# Substitutions in a minibinder against a bacterial cytidine deaminase

The target was a bacterial cytidine deaminase, an enzyme that converts cytidine to uridine.

Target sequence: MNGLCPCTRKWPRCGFDPWRKVSVPEVLLEKARLASQNAYAPYSEFSVGAAIRWRGGHVSTGANVENASYGLTLCAERVAVVTAASEGHREVEEVALWVESDKAASPCGACLQVLVEFCSDPSAVRLTMASRQGARIETLADLMPQPFRLREPDPERA

The site comprised an extended stretch around Trp19, a helix carrying Glu30, Lys31 and Leu34, and a turn and strand from Gly56 to His58. The binder was an 83-residue protein that laid one of its strands alongside target residues 19 to 22.

Starting binder: GLKMKILKVEKDIGSLDVFIEKTEDNTLDDVFEEFRDLLKEKFGITKEDEDVRLLAYEVDDNQYGPTIFASKDREDIFDKIFN

The two are predicted to dock like this:
């Protein structure tokens, strides 16, 4: 049965209490949704926001930044990763994506590789992907079972 | 003041992320109620305000994360809440 609450579609005017205790995915989705409002997507008109919780609790956000040369386009996930990584964060623990669309959210395949670079155990990383149509949760391992790696992950490097 | 230890505070666009130490004596309910009461007592802000929201969650095994969201014209509360 469809148990998914649609309240992300109507924030802040949803009929649900806007002051509540929530789960990590719900907070990260709201941060991702707010971040998506700053997307620079004049070519596709396809806005995406991302929020990443890092070891120690830090949350970074990002929105996609398109370029006329599409090879230079930065996805929301990559922006959120590189912002935090440049500040010394090294271990991704949870990810949320908000796609500003009526269609189901899809993972960005290239940006999954960027996430895996900062992930010792992809099976422990929950990725929540949402749009106005609904949300789904997968692990990073299920989304990218054979990532490219030059060496084995070392959780002590962080 | 607060009855709980703040570990750190991080400001983002539209939100203030507060990190509260988990102890044997506090719960997510306690953290939510403390910040709800703080917003009301300091600013007169309640859940009836359409521009400010309070979401509280468990960040990890060590921390709670009361997070205050505010519309763009209300972000001044982020600078004032702990003064």
């Amino acid at each position: 049965m469809n148990g998914l609450c649609p309240c992300t579609r109507k924030w802040p005017r949803c009929g649900f209490d806007p002051w509540r205790k929530v789960s990590v995915p719900e907070v990260l989705l709201e941060k991702a949704r707010l971040a998506s409002q700053n997307a620079y997507a004049p070519y596709s008109e396809f806005s995406v926001g991302a929020a990443i919780r890092w070891r120690g609790g830090h949350v970074s956000t990002g929105a996609n930044v398109e370029n006329a040369s599409y090879g230079l386009t930065l996805c929301a996930e990559r922006v959120a990763v590189v912002t935090a990584a440049s500040e010394g964060h090294r271990e991704v623990e949870e990810v949320a994506l908000w796609v500003e669309s009526d269609k189901a959210a899809s993972p960005c395949g290239a940006c999954l590789q960027v996430l895996v670079e900062f992930c010792s155990d992809p099976s422990a990383v929950r990725l929540t992907m949402a749009s106005r149509q609904g949300a789904r949760i997968e692990t990073l391992a299920d989304l990218m079972p054979q990532p490219f790696r030059l060496r084995e992950p070392d959780p002590e490097r962080a | 003041g607060l009855k709980m230890k703040i570990l750190k505070v991080e400001k983002d666009i539209g939100s203030l992320d507060v990190f509260i130490e988990k102890t044997e004596d506090n719960t997510l309910d306690d953290v939510f109620e403390e910040f709800r009461d703080l917003l009301k007592e300091k600013f007169g802000i309640t859940k009836e305000d359409e521009d400010v929201r309070l979401l509280a969650y468990e960040v990890d095994d060590n921390q709670y994360g009361p997070t205050i969201f505010a519309s763009k014209d209300r972000e001044d509360i982020f600078d004032k809440i702990f003064n």

All structures and binding effects described here were computed by a prediction model, not measured in a laboratory. Each variant was built on the current lead and compared with it.

## K8F + E10D

Binder Lys8 hydrogen-bonded to the backbone of target Gly56, while binder Glu10 hydrogen-bonded to target His58 and rested against it. Replacing both was expected to hurt badly. No reliable bound arrangement emerged. Phenylalanine lacks lysine's hydrogen-bond donor and aspartate is shorter than glutamate, so either could have been responsible.

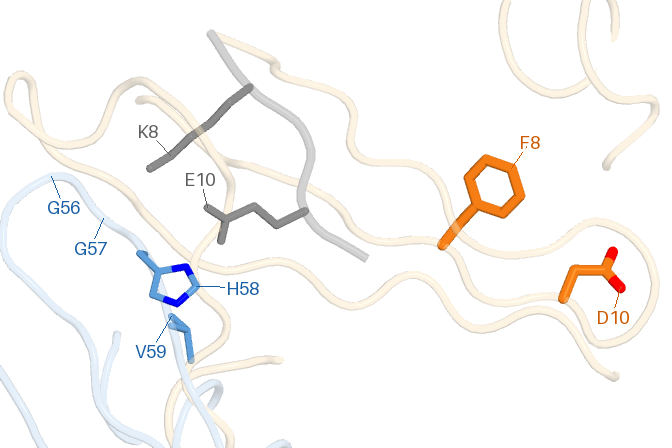
K8F and E10D, overlaid on the earlier pose near target Gly56 and His58, with old side chains gray, new ones orange and target residues blue. In every panel, a dashed line is a polar contact in that particular model; the text follows the consensus of the predictions, so the two can differ.

## R36K + F69K

Binder Arg36 lay against target Trp19, and binder Phe69 covered Glu30, Lys31 and Leu34 on the target helix. This pair was expected to hurt. Lys36 still touched Trp19, but Lys69 kept only Leu34 and brought a positive charge near target Arg33. Lost aromatic packing and charge repulsion may have outweighed gains elsewhere, including a salt bridge from binder Lys47 to target Asp17.

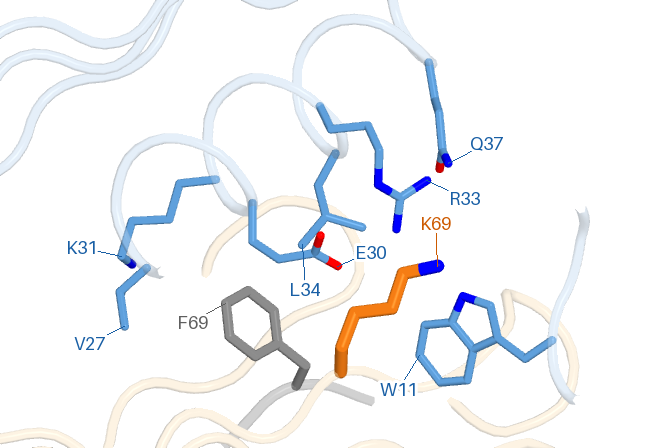
F69K beside target Glu30, Lys31, Arg33 and Leu34.

## Y57Q + F69Y

Binder Tyr57 sat on target Val22, Val24 and Val27, and Phe69 on the target helix. Changing them together was expected to hurt severely, and the model could not place the binder with confidence. Glutamine is a poor match for a valine patch, and tyrosine adds a hydroxyl that needs room and a partner. Both were plausible costs.

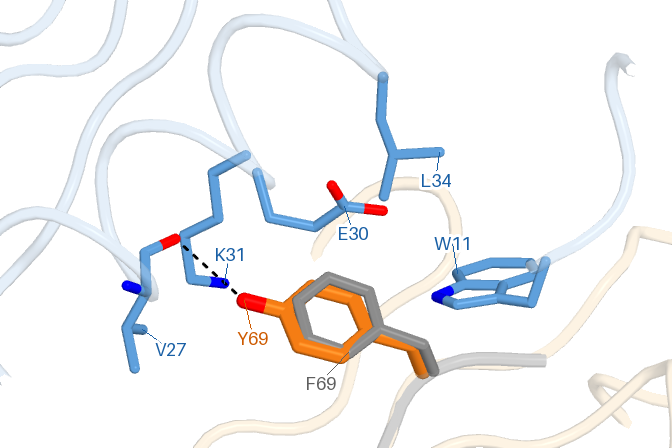
F69Y near target Glu30, Lys31 and Leu34.

## L39Y + R53I

Binder Leu39 touched target Trp19. Binder Arg53 lay against target Pro18 and formed a salt bridge with Glu30, though it also sat near the like-charged Arg33. The substitutions were expected to hurt greatly. With no dependable pose, the cause stayed uncertain: tyrosine may have crowded Trp19, or branched, nonpolar isoleucine may have suited its charged surroundings poorly.

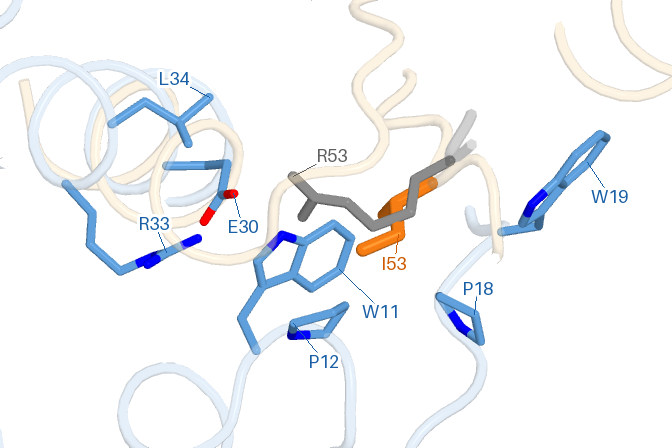
R53I, overlaid on the earlier pose near target Pro18, Glu30 and Arg33.

## R53Q + F69Y

The binder's Arg53 and Phe69 both contacted target Glu30, the first through charge and packing, the second through packing alone. This variant was expected to hurt heavily and gave no convincing complex. F69Y had now appeared twice with this result, which cast suspicion on the hydroxyl without isolating it.

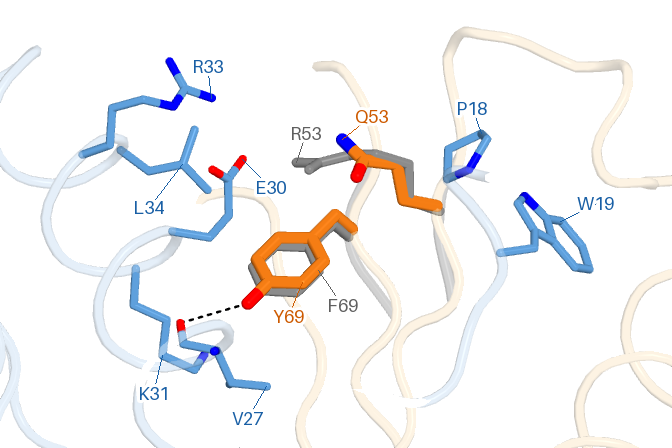
R53Q and F69Y near target Pro18, Glu30, Lys31 and Leu34.

## F32M + R36E

On the binder's first helix, Phe32 lay across target Trp19, Arg20 and Lys21, and Arg36 touched Trp19. The pair was expected to help, and the variant became the current lead.

Met32 retained Trp19 and Arg20, Glu36 still met Trp19, and binder Asp12 lost its salt bridge to target Lys31. These contacts did not explain the gain. Flexible methionine may have fitted more easily, or glutamate may have suited a stretch bearing positive charges.

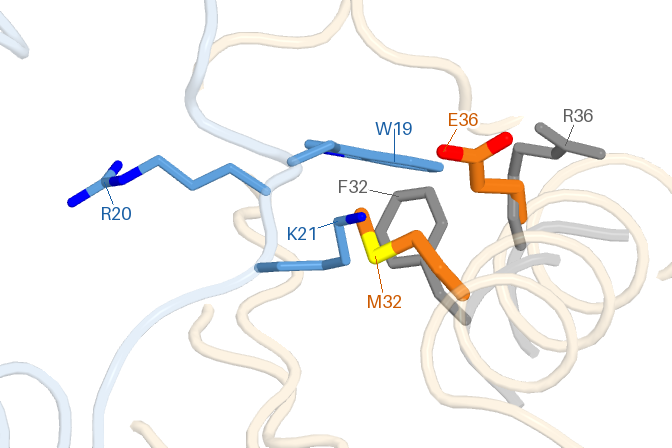
F32M and R36E beside target Trp19, Arg20 and Lys21.

## E10T + K47Y

Binder Glu10 engaged target His58, and Lys47, in a binder loop, leaned on target Trp19. Exchanging them was expected to hurt substantially. Tyr47 packed against target Pro18 and Trp19, but Thr10 made no lasting contact. Threonine was probably too short to reach His58, and a new hydrogen bond from binder Lys8 to that histidine apparently did not compensate.

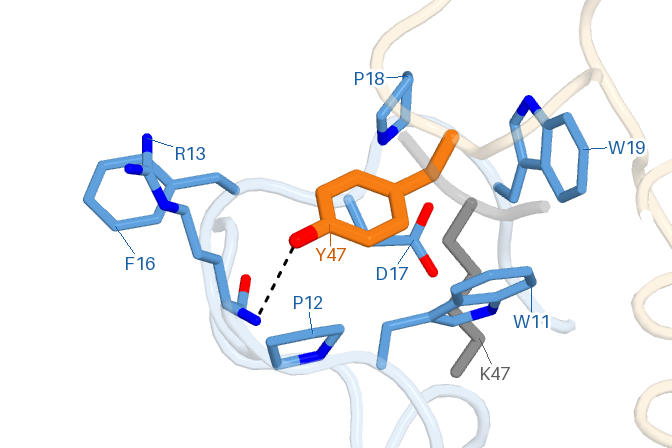
K47Y beside target Asp17, Pro18 and Trp19.

## R53Q + A56G

Binder Arg53 paired with target Glu30, while the backbone of binder Ala56 hydrogen-bonded to target Arg20 and Val22. The combination was expected to make little difference, so the current lead stayed. Gly56 preserved the backbone bonds, and Gln53 rested on target Trp11 and Pro18. Losing the attraction to Glu30 may have been offset by removing the repulsion from Arg33.

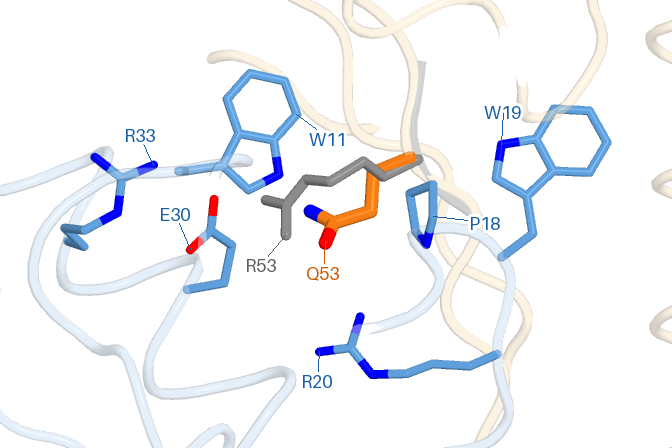
R53Q among target Trp11, Pro18, Glu30 and Arg33.

## I13Q + I68F

Ile13, in a binder loop, only grazed target Leu34 and Asn38, and binder Ile68 had no consistent target contact. These substitutions were expected to help, and both joined F32M + R36E in the current lead.

Gln13 hydrogen-bonded to Asn38, a natural pairing of amides that may account for the gain. Phe68 stayed off the target, though an indirect contribution remained possible. Binder Met32 also picked up target Lys21, and binder Lys40 reached Trp19.

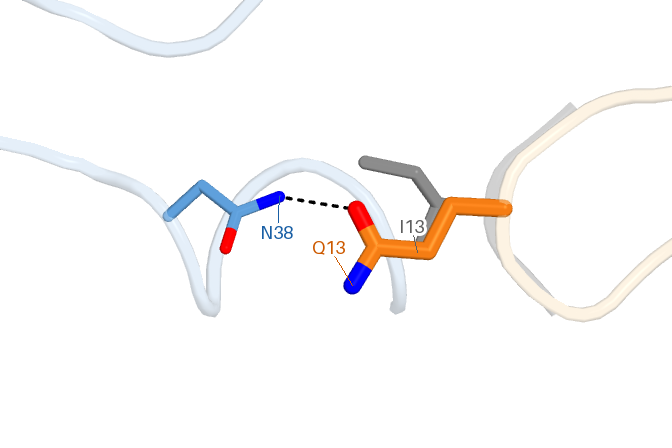
I13Q beside target Asn38.

## V52A + V59Q

Binder Val52 made a backbone hydrogen bond with target Trp19, and binder Val59 nestled against target Gly57. Substituting both was expected to hurt considerably. Ala52 kept its bond and Gln59 gained one to the Gly57 backbone, but binder Asp29 and Met32 stopped packing against target Lys21, and Lys40 left Trp19. Valines favor strands, so their removal may have unsettled the binder's sheet.

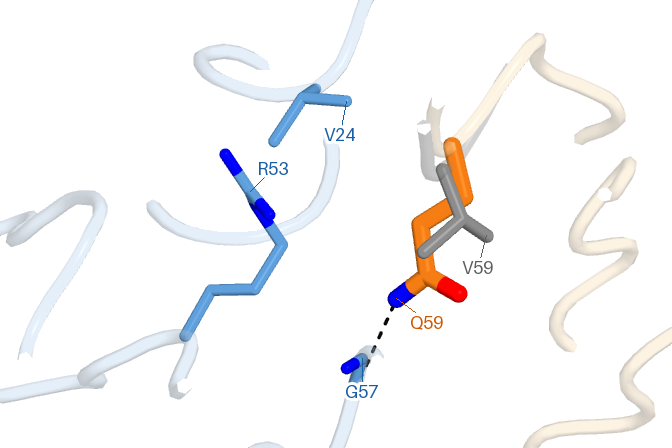
V59Q near target Val24, Arg53 and Gly57.

## M32I + R53Y

Binder Met32 spanned target Trp19, Arg20 and Lys21, and binder Arg53 bridged to target Glu30. This variant was expected to hurt a great deal. Ile32 missed Trp19, while Tyr53 replaced the salt bridge with a hydrogen bond. R53Q + A56G had tolerated similar losses, so the poorer fit of stiffer side chains was a likelier reason. Binder Leu54 also lost a backbone bond to target Pro18.

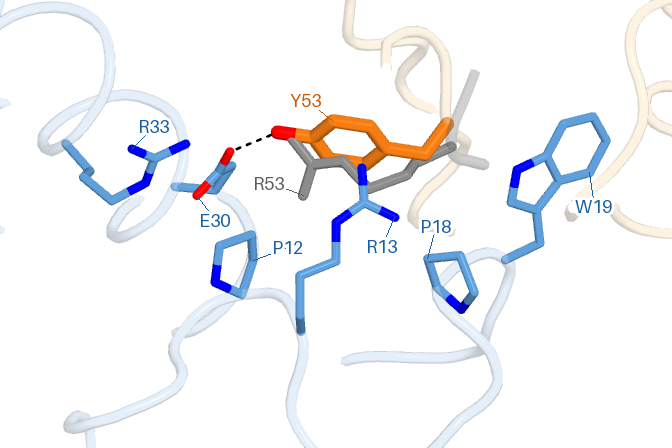
R53Y near target Pro18, Glu30 and Arg33.

## E58D + D60E

Binder Glu58 only brushed target Val24, and binder Asp60 skimmed target Gly56 and Gly57. Although conservative, the swaps were expected to hurt sharply. Asp58 remained peripheral, but the longer Glu60 approached target Glu93, probably creating repulsion. Binder Gln63 also lost its hydrogen bond to the Gly56 backbone.

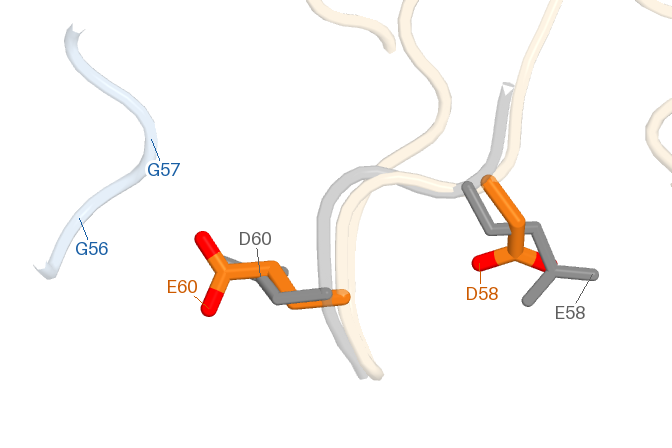
E58D and D60E near target Gly56 and Gly57.

## D29E + F69L

Binder Asp29 packed against target Lys21 and formed a salt bridge with it, while Phe69 covered the target helix. The expectation was that this pair would hurt markedly. Glu29 kept the bridge but not the packing, and Leu69 touched target Trp11 instead of Glu30, Lys31 and Leu34. Hydrophobicity alone seemed an inadequate replacement for the flat ring.

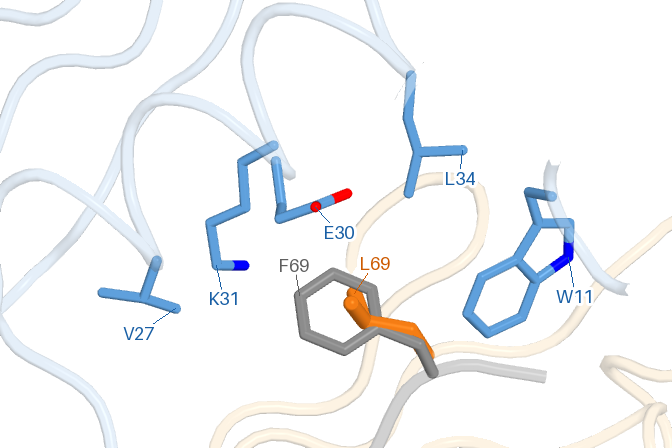
F69L near target Trp11, Glu30, Lys31 and Leu34.

## E10G + K47D

Binder Glu10 held target His58. In the current lead, binder Lys47 formed a salt bridge with target Asp17 and touched Pro18 and Trp19. Changing both was expected to hurt badly. Gly10 had no side chain to offer His58, and Asp47 kept the packing but faced Asp17 with a like charge. Either change could have driven the decline.

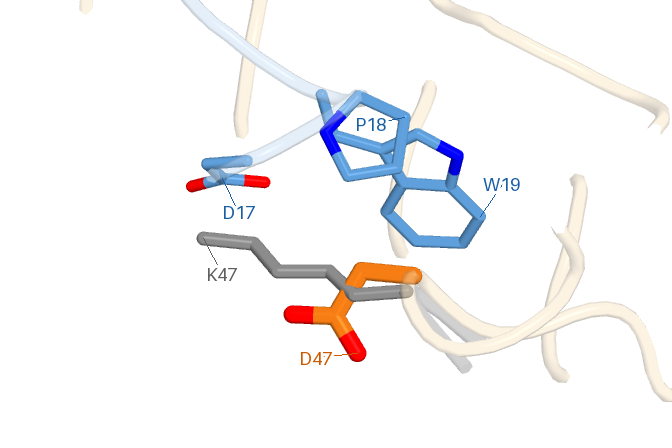
K47D beside target Asp17, Pro18 and Trp19.

## E10L + E58D

Binder Glu10 bonded to target His58, whereas Glu58 scarcely met target Val24. This combination was expected to hurt severely. Asp58 changed little, but Leu10 made no stable contact, and binder Lys8 and Phe19 let go of target Gly56 and Gly57, respectively. Leucine's side chain cannot hydrogen-bond, which may have loosened this whole edge.

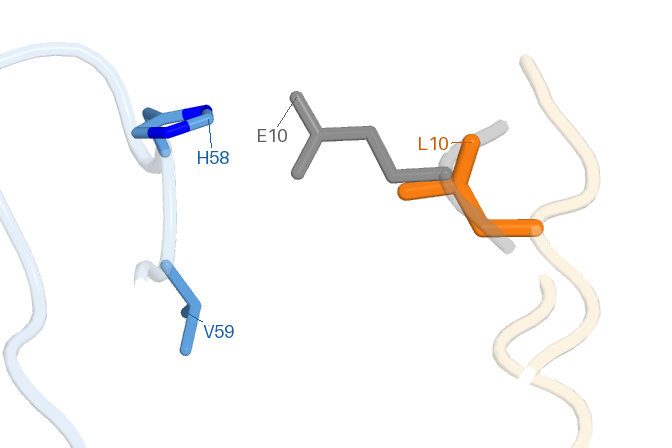
E10L near target His58 and Val59.

## E10D + L28A

Binder Glu10 reached target His58, and binder Leu28 lay against target Lys21. Shortening both was expected to hurt greatly, and no trustworthy pose was found. Aspartate may have fallen short of His58 despite keeping the charge, while alanine offered less surface to Lys21.

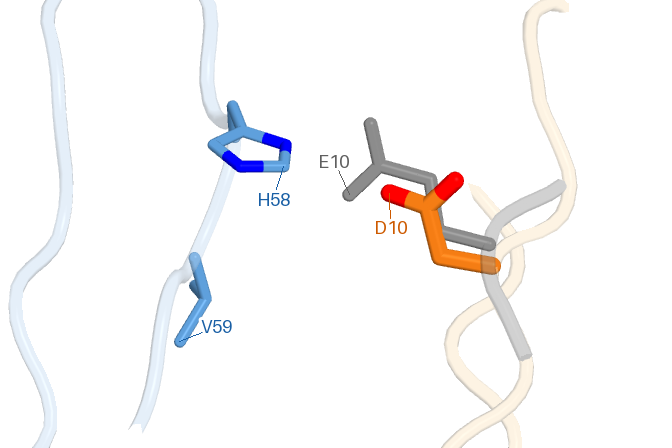
E10D near target His58 and Val59.

## What this target wants from a binder

The best design carried I13Q + F32M + R36E + I68F. It had a confidently modelled interface and was predicted to bind far better than the starting binder.

Final binder: GLKMKILKVEKDQGSLDVFIEKTEDNTLDDVMEEFEDLLKEKFGITKEDEDVRLLAYEVDDNQYGPTFFASKDREDIFDKIFN

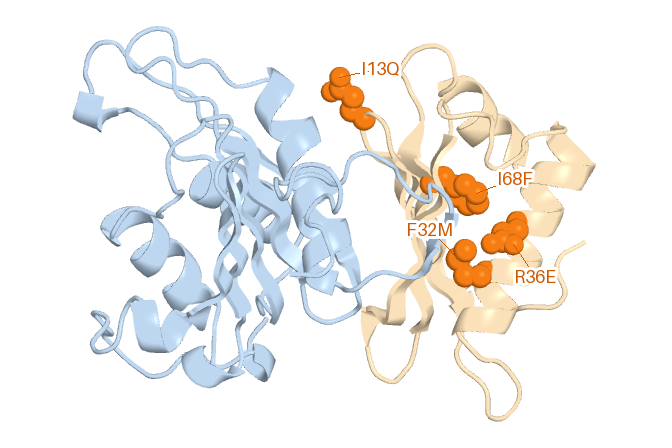
The final complex, with the target pale blue, the binder pale orange and side chains that differ from the start as orange spheres.

The predictions favored a binder strand, positions 52 to 56, hydrogen-bonded along target Pro18 to Val22. Around it, binder Met32, Glu36, Leu39 and Lys40 packed on target Trp19, Leu28 and an acidic Asp29 met target Lys21, and Lys47 paired with target Asp17. Aromatic rings were favored at binder position 57, over the target's valines, and at 69, where every variant replacing phenylalanine fared worse.

At the polar edges, the predictions favored glutamate at binder position 10 for target His58 and glutamine at 13 for target Asn38. Binder position 53 accepted arginine or, in one combination, glutamine.

The changes to avoid were shorter or nonpolar residues at binder position 10, loss of the strand valines, and like charges near target Asp17, Arg33 or Glu93. Because substitutions always came in pairs, each single-position preference remained an inference.